The starting design is a 124-residue nanobody that sets all three CDRs against a Lar family restriction alleviation protein from Streptomycetaceae. Computed structures and predictions, not laboratory measurements, lie behind every contact and outcome here.

Target: MTRTPRPGARCPVCGLDQGFDPWGSDGLTPSFAICSCCFIEFGYEDASNAGVMTARAAWIEAGCPWRGSVSERPAAWDPQVQLIDSLKLP

Starting nanobody: QVQLVESGGGLVQAGGSLTLSCVASGRTDIIRRMGWFRQAPGKEREFVAAIRWIGDRTNYADSVKGRFTISRDDAKNTVYLQMNSLKPEETAVYYCAADRGYSGAYVEEGYEYWGQGTQVTVSS

Computed backbone of the complex, before any changes:
Amino acid sequence: MTRTPRPGARCPVCGLDQGFDPWGSDGLTPSFAICSCCFIEFGYEDASNAGVMTARAAWIEAGCPWRGSVSERPAAWDPQVQLIDSLKLP
Amino acid sequence: QVQLVESGGGLVQAGGSLTLSCVASGRTDIIRRMGWFRQAPGKEREFVAAIRWIGDRTNYADSVKGRFTISRDDAKNTVYLQMNSLKPEETAVYYCAADRGYSGAYVEEGYEYWGQGTQVTVSS
Repeated sequence: MTRTPRPGARCPVCGLDQGFDPWGSDGLTPSFAICSCCFIEFGYEDASNAGVMTARAAWIEAGCPWRGSVSERPAAWDPQVQLIDSLKLP
Repeated sequence: QVQLVESGGGLVQAGGSLTLSCVASGRTDIIRRMGWFRQAPGKEREFVAAIRWIGDRTNYADSVKGRFTISRDDAKNTVYLQMNSLKPEETAVYYCAADRGYSGAYVEEGYEYWGQGTQVTVSS
């Protein structure tokens, strides 16, 4: 069985920088944290490449929303910028 | 800045049922998961069940699967734990907990906000 490593601090779906590595330093250990932008749970929606593609397509179709609370949203956050960041994901 | 208040604890005979409630207040917009933990006398606090605040995912400790059901009422900012077929070893203080989704969904270290607890006593 081949697992896809997910290194780095960016959400695999929307590209939001989490400020920590949601899949750990090895990219294989899910944190089960929830992304404040797209609301996926690291270890669930992003556990397979098909899951990432499904969640990203749904988030984009909804207009790239910030799904978390407005109080947690960076003041300069913008959905078009977030979309561009998501397109840079592998 | 989140307050959690449990209710519904009490004395019940083995095989009986009980429903616990936990009302959240304050900055409830930042809650991502709510759950229940329990602590029996002389034991460490253990995970019982959790529910995502938004979405439908629930999780249960193996020892309670099929007997306990966690649910929520979004309009009341309330989470419920329906406990059926109760056993004497489930006598414990039951705690409501909430987290902001930062990590550790199924262990107590992952939860930032805690209620004061409600006693459940299951008699033989």

Numbering runs sequentially along each chain and follows no antibody scheme. The binder meets an acidic surface with arginines: R33 pairs with target E41, R52 and R57 with target E41 and E45, and R32 and R100 with target E72. Binder R32 and I54 rest on target F39, while G101 makes a backbone-to-backbone hydrogen bond with target I34. Each variant is compared with its parent, the best design up to that point.

For W53R/R57Q, predicted binding to the target is higher. In CDR2, W53 has no lasting contact, whereas R53 grazes target F39, R67 and G68. Q57 stays against target Y44 but gives up the salt bridges to E41 and E45. Elsewhere, binder R32 gains contacts with target I34 and S36, and R52 settles on target F39. This comparison cannot separate the two changes, and both carry into the new parent.

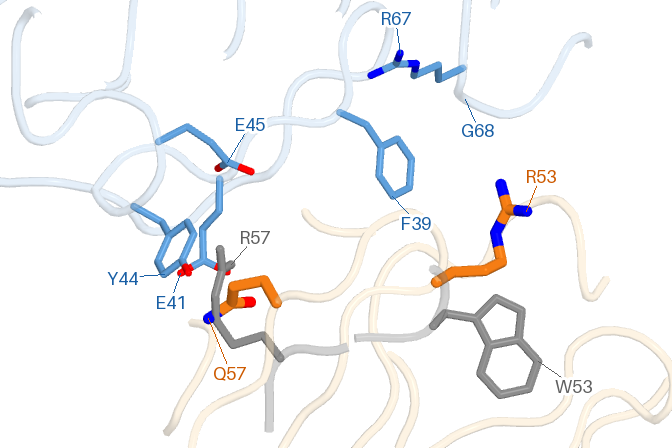
W53R/R57Q near target F39, E41, Y44, E45, R67 and G68, with old side chains gray, new ones orange and target residues blue. Only one of the repeated predictions is pictured each time, with dashes for its possible hydrogen bonds; the description keeps to bonds found in a majority of the models.

Q57R improves predicted affinity. Where glutamine only leans on target Y44, the restored arginine also lies against target E41 and forms a salt bridge with it, so a long, positive side chain seems to suit this spot. This variant becomes the parent. It differs from the start only by W53R, which identifies that change as the useful half of the earlier pair.

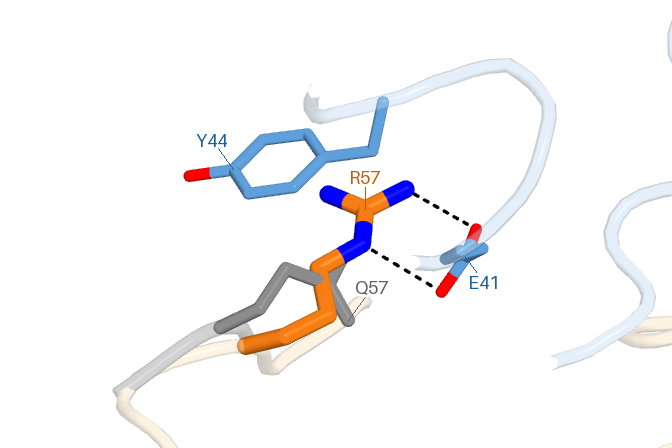
Q57R beside target E41 and Y44.

Following R53M, the binder is expected to hold the target less tightly. In the parent, R53 lies against target F39. Methionine finds no lasting partner, and binder R57 also stops packing on target E41. Since tryptophan makes no steady contact here either, hydrophobic bulk apparently cannot replace arginine's reach and polar tip. R53 stays.

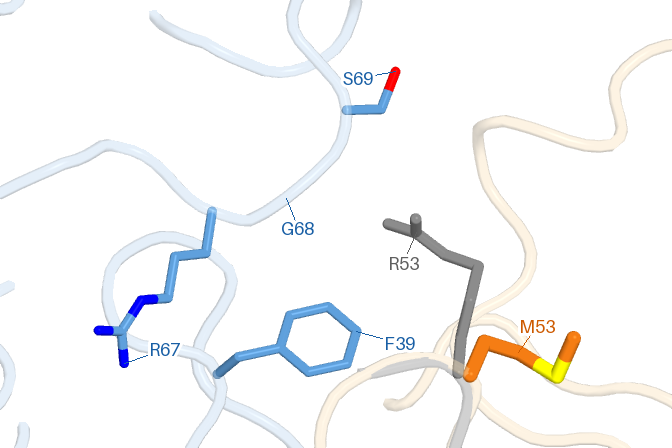
R53M near target F39, R67, G68 and S69.

R32N/I54L brings a steep decline in predicted affinity. In CDR1, R32 touches target I34, S36 and F39, hydrogen bonds to the I34 backbone and pairs with E72. The shorter asparagine keeps only F39. L54 covers the same target F39 and R67 as isoleucine. Binder N59 and Y106 pick up target Y44, but D29, R53 and R57 lose packing. The shrunken footprint at 32 is a plausible cause, though the pair leaves that open. Neither change is kept.

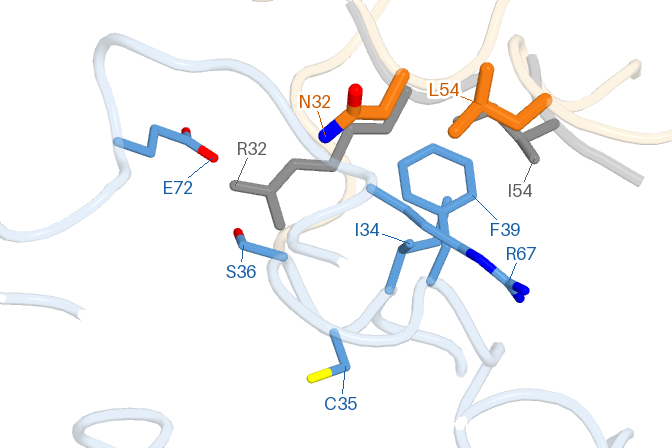
R32N/I54L among target I34, S36, F39, R67 and E72.

For R33K/R57L, predicted binding is much lower. The model cannot place this variant reliably, so its contacts are unknown. In the parent, both arginines pair with target E41, and R33 in CDR1 also touches target I34 and hydrogen bonds to the F32 backbone. Lysine keeps the charge with fewer hydrogen-bond donors, and leucine loses it entirely, so disturbing both partners of E41 may be too much. The parent stands.

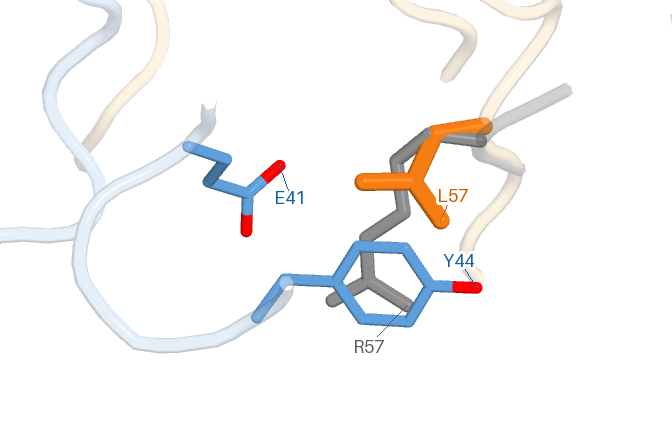
R57L near target E41 and Y44, with the variant laid onto the earlier design's pose.

D29S/I30D sharply weakens predicted affinity. Binder D29 hydrogen bonds to target S69 and S71, whereas serine only brushes S69. Next door in CDR1, I30 rests against target E72. Aspartate there gains a hydrogen bond to target S69 but puts a negative charge close to that glutamate. Binder R53, R57 and Y106 lose packing too. Repulsion and the lost serine contacts could both contribute, and the pair is dropped.

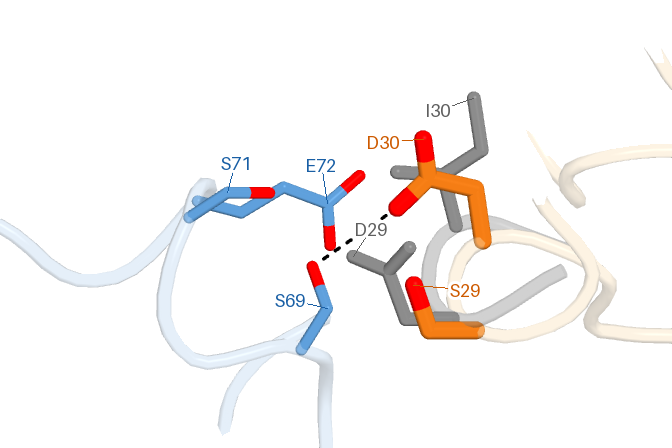
D29S/I30D near target S69, S71 and E72.

Following R57W/G101L, the binder should hold the target far less tightly, by prediction. No dependable pose emerges. Tryptophan cannot reproduce the salt bridge from R57 to target E41. In CDR3, leucine adds bulk where G101 comes close enough to hydrogen bond with the backbone of target I34. Either could upset the fit, and both are discarded.

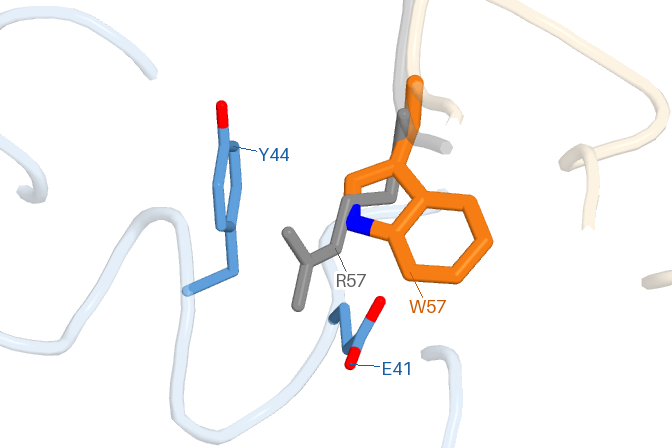
R57W beside target E41 and Y44.

With R33W/A105F, predicted affinity falls well below the parent's. W33 lies against target I34 and E41, but lacks arginine's salt bridge to E41 and its bond to the target F32 backbone. In CDR3, A105 skims target S31 and F32, and phenylalanine merely skims E41. Binder R32 gains a hydrogen bond to target S36, while R52 loses its bond to the target F39 backbone and D29 and R57 lose packing. Crowding a carboxylate with rings while removing a charged partner looks like a poor trade. The parent is unchanged.

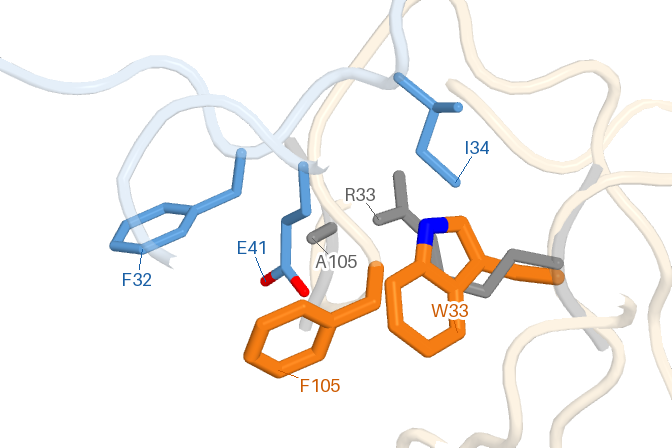
R33W/A105F near target F32, I34 and E41.

For R57N/A105S, predicted binding is lower. N57 still touches target Y44 and hydrogen bonds to E41, but the salt bridge is gone. S105 loses even alanine's faint contacts, while binder R53 gains a hydrogen bond to the target R67 backbone. The result agrees with the glutamine comparison at 57, where a neutral amide falls short of arginine, although A105S may share the cost. Neither is retained.

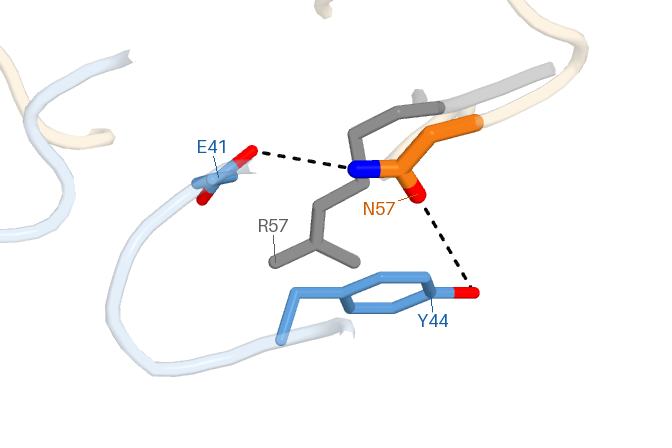
R57N beside target E41 and Y44.

D56L/G101S weakens modelled affinity. Position 56 in CDR2 has no lasting target contact as either aspartate or leucine. The visible difference is at 101, where serine loses glycine's backbone hydrogen bond to target I34. Even a small side chain may hinder that close approach, though an indirect effect of D56L cannot be excluded. The parent keeps D56 and G101.

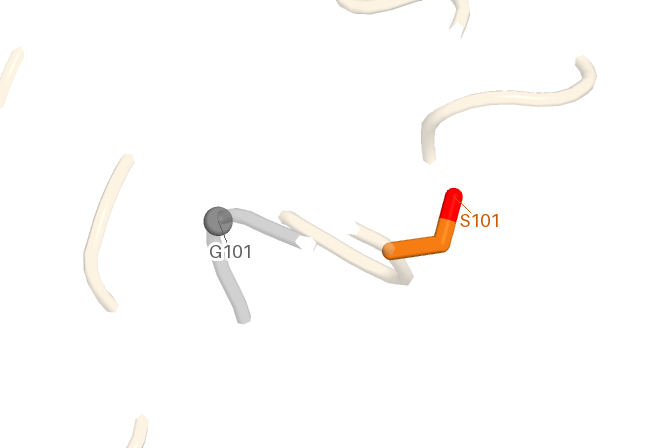
G101S, with the old binder laid onto the new pose and no target residue near enough to be drawn.

Following R52H, the binder is predicted to bind much less tightly. In the parent, this CDR2 arginine lies across target I34 and F39, hydrogen bonds to the F39 backbone and pairs with E45. Histidine keeps I34 and hydrogen bonds to target E41, but loses F39 and E45. Binder R53, R57 and Y106 also shed packing. A short, mostly neutral ring seems unable to span the same distance, so R52 stays.

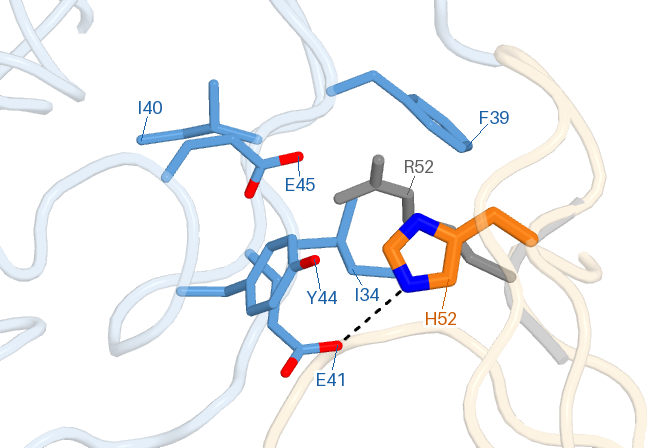
R52H among target I34, F39, E41, Y44 and E45.

R52L gives a large drop in computed affinity. Of arginine's contacts, leucine preserves only target I34. Binder R57 takes up the salt bridge with target E45 and N59 engages target Y44, while D29 loses packing on target S69. The neighbors evidently cannot compensate, which suggests that R52 matters for combining reach, charge and hydrogen bonding in one side chain. Leucine is not kept.

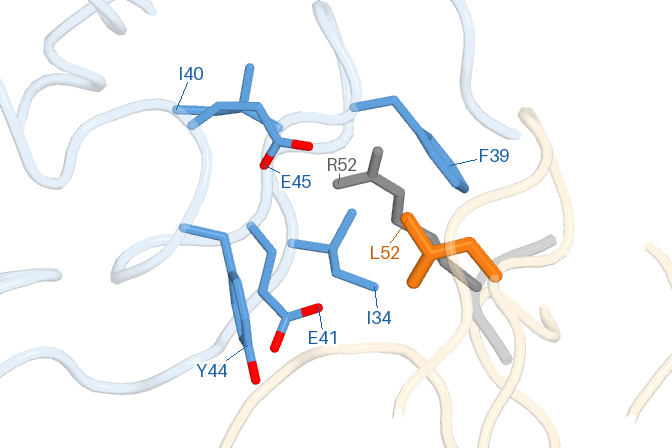
R52L among target I34, F39, E41, Y44 and E45.

For R32N alone, predicted binding is lower. Asparagine again holds only target F39, giving up I34, S36 and E72. Binder D29 loses packing on target S69, though R53 gains a bond to the target R67 backbone. The side chain probably fills too little of this space. The decline is milder than with R32N/I54L, hinting that I54L adds a cost that its unchanged partners do not explain. The parent remains.

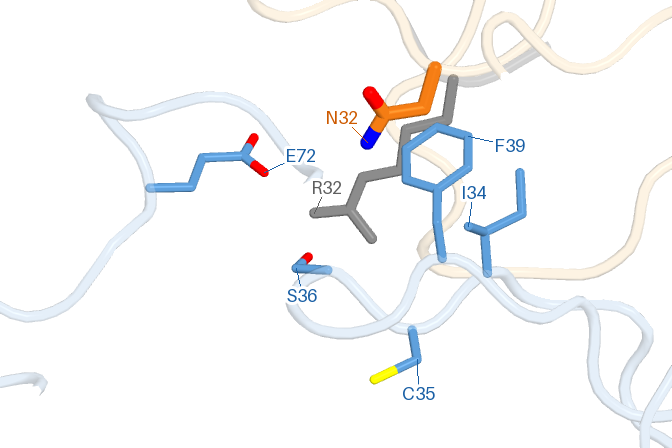
R32N near target I34, S36, F39 and E72.

A105Q leaves predicted affinity about where it is. Alanine only skims target S31 and F32, while glutamine reaches target E41 with a hydrogen bond. Meanwhile, binder R57 stops packing on E41. The gain and loss may cancel, or another bond to an already well-served glutamate may be worth little. The parent keeps A105.

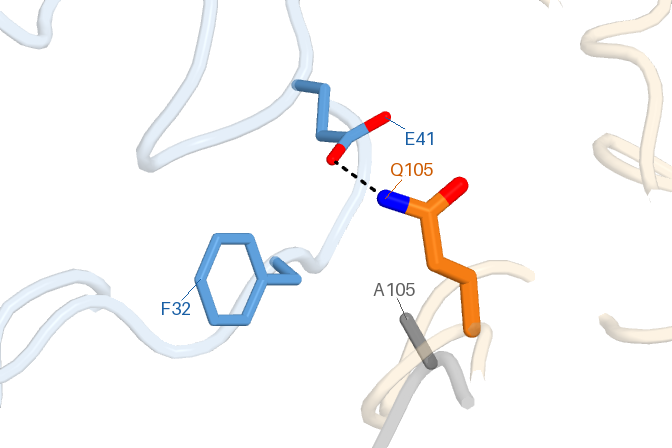
A105Q near target F32 and E41.

Following I30K/R57Y, the binder is expected to bind far less tightly. K30 touches target E72 as isoleucine does, without forming a salt bridge. Y57 keeps target Y44 but loses E41. Binder R52 picks up a salt bridge to target E41, while Y106 loses its hydrogen bond to that residue and R27 loses its bond to target S71. This fits a preference for arginine at 57, though the lysine's share is unknown. Both changes are set aside.

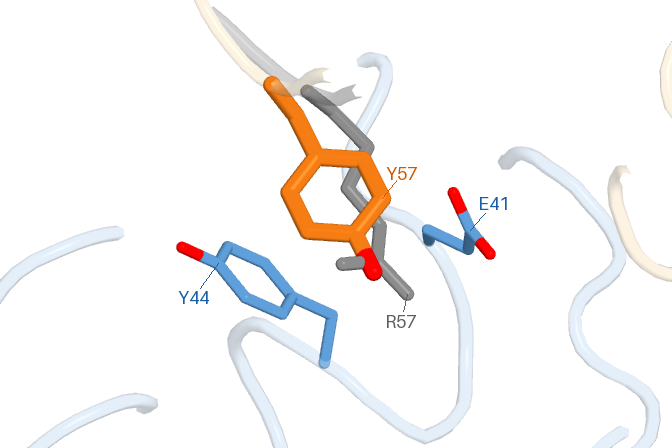
R57Y beside target E41 and Y44.

R32Y raises predicted affinity above the parent's. Tyrosine gives up the salt bridge to target E72 and the bond to the I34 backbone. However, it keeps the packing on target I34, S36 and F39, extends to G68 and S69, and hydrogen bonds to S36 and the S69 backbone. Binder R53 gains a bond to the target R67 backbone, while R27 loses its bond to target S71 and D29 lets go of target S69. Taken with the asparagine result, this suggests that filling the space matters more than charge at 32. This variant is the new parent.

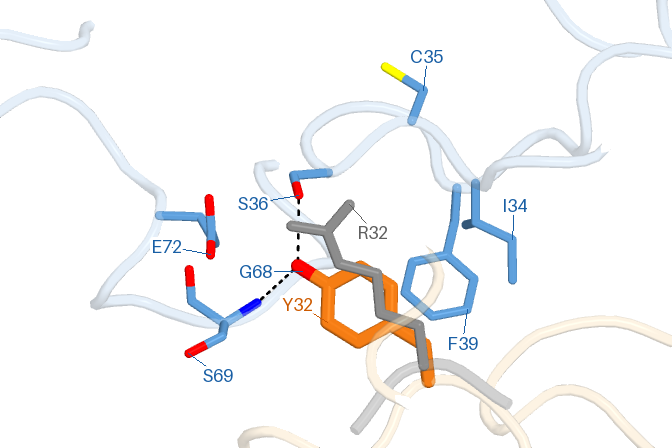
R32Y among target I34, S36, F39, G68, S69 and E72.

For R52V/I54D, predicted binding is much lower. The variant has no reliable pose to inspect. Valine lacks the length and charge with which R52 reaches target F39 and E45, and aspartate puts a carboxylate where I54 covers target F39 and R67. The other replacements at 52 make valine a likely contributor, but the effect of I54D is unresolved. Neither carries forward.

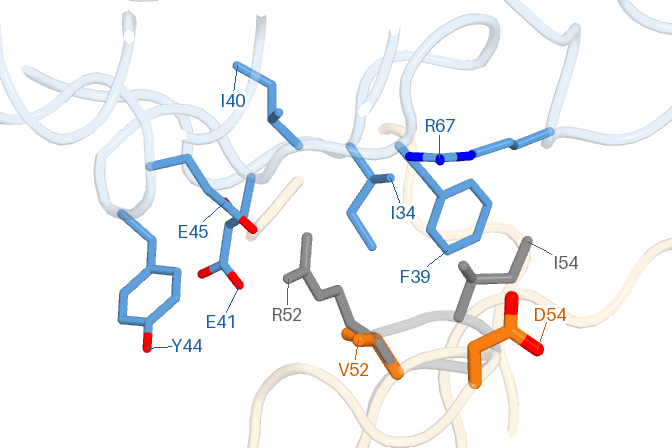
R52V/I54D near target I34, F39, E41, E45 and R67, with the variant laid onto the earlier design's pose.

I30L/S103Y improves predicted affinity. In this parent I30 rests on target S69, whereas leucine only grazes S69 and S71. In CDR3, tyrosine at 103 brushes target S31, F32 and A33, just as serine does. Binder D29 regains its hydrogen bond and packing with target S69, while R52 loses its bond to the target F39 backbone. These contacts do not clearly explain the gain, and neither change can be credited alone. Both are kept.

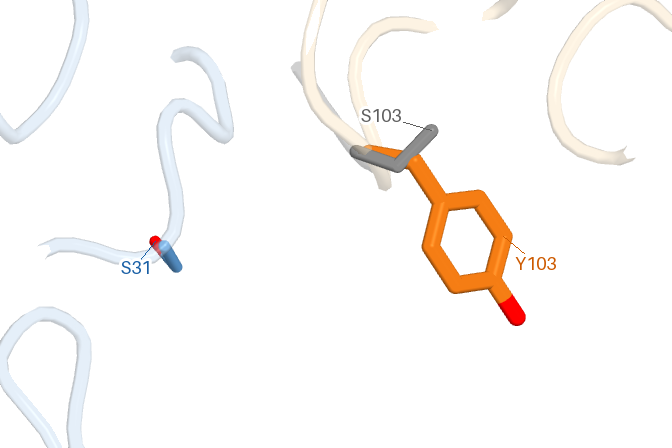
S103Y near target S31.

That variant is the best overall, differing from the start by I30L/R32Y/W53R/S103Y. Its predicted binding is far better than the starting design's, and its interface is modelled with confidence.

Final nanobody: QVQLVESGGGLVQAGGSLTLSCVASGRTDLIYRMGWFRQAPGKEREFVAAIRRIGDRTNYADSVKGRFTISRDDAKNTVYLQMNSLKPEETAVYYCAADRGYYGAYVEEGYEYWGQGTQVTVSS

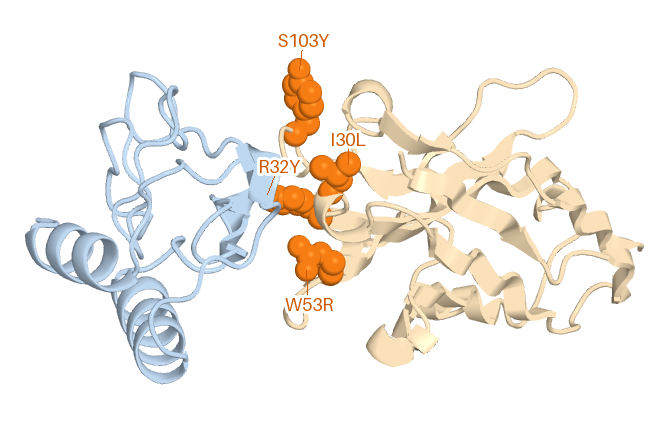
The final complex, with the target pale blue, the binder pale orange and side chains that differ from the start shown as orange spheres.

For this target, the predictions favor arginines facing the acidic patch: binder R33 and R57 at target E41, and R52 at target E45. The evidence is most direct at 52 and 57, since 33 changes only in pairs. Around target F39, they favor a large side chain at 32, ideally tyrosine with its hydrogen bonds to target S36 and S69, along with arginine at 53 and the existing isoleucine at 54. Glycine at 101 appears to preserve the backbone pairing with target I34. At the other end of the site, the final model has binder D29 on target S69, and the unvaried R100 and Y102 on target E72. L30 and Y103 are supported only together.

The predictions argue against shortening or neutralizing the arginines around target E41 and E45, shrinking binder position 32 or putting methionine at 53. More tentatively, they discourage a side chain at 101 and an acidic residue beside target E72.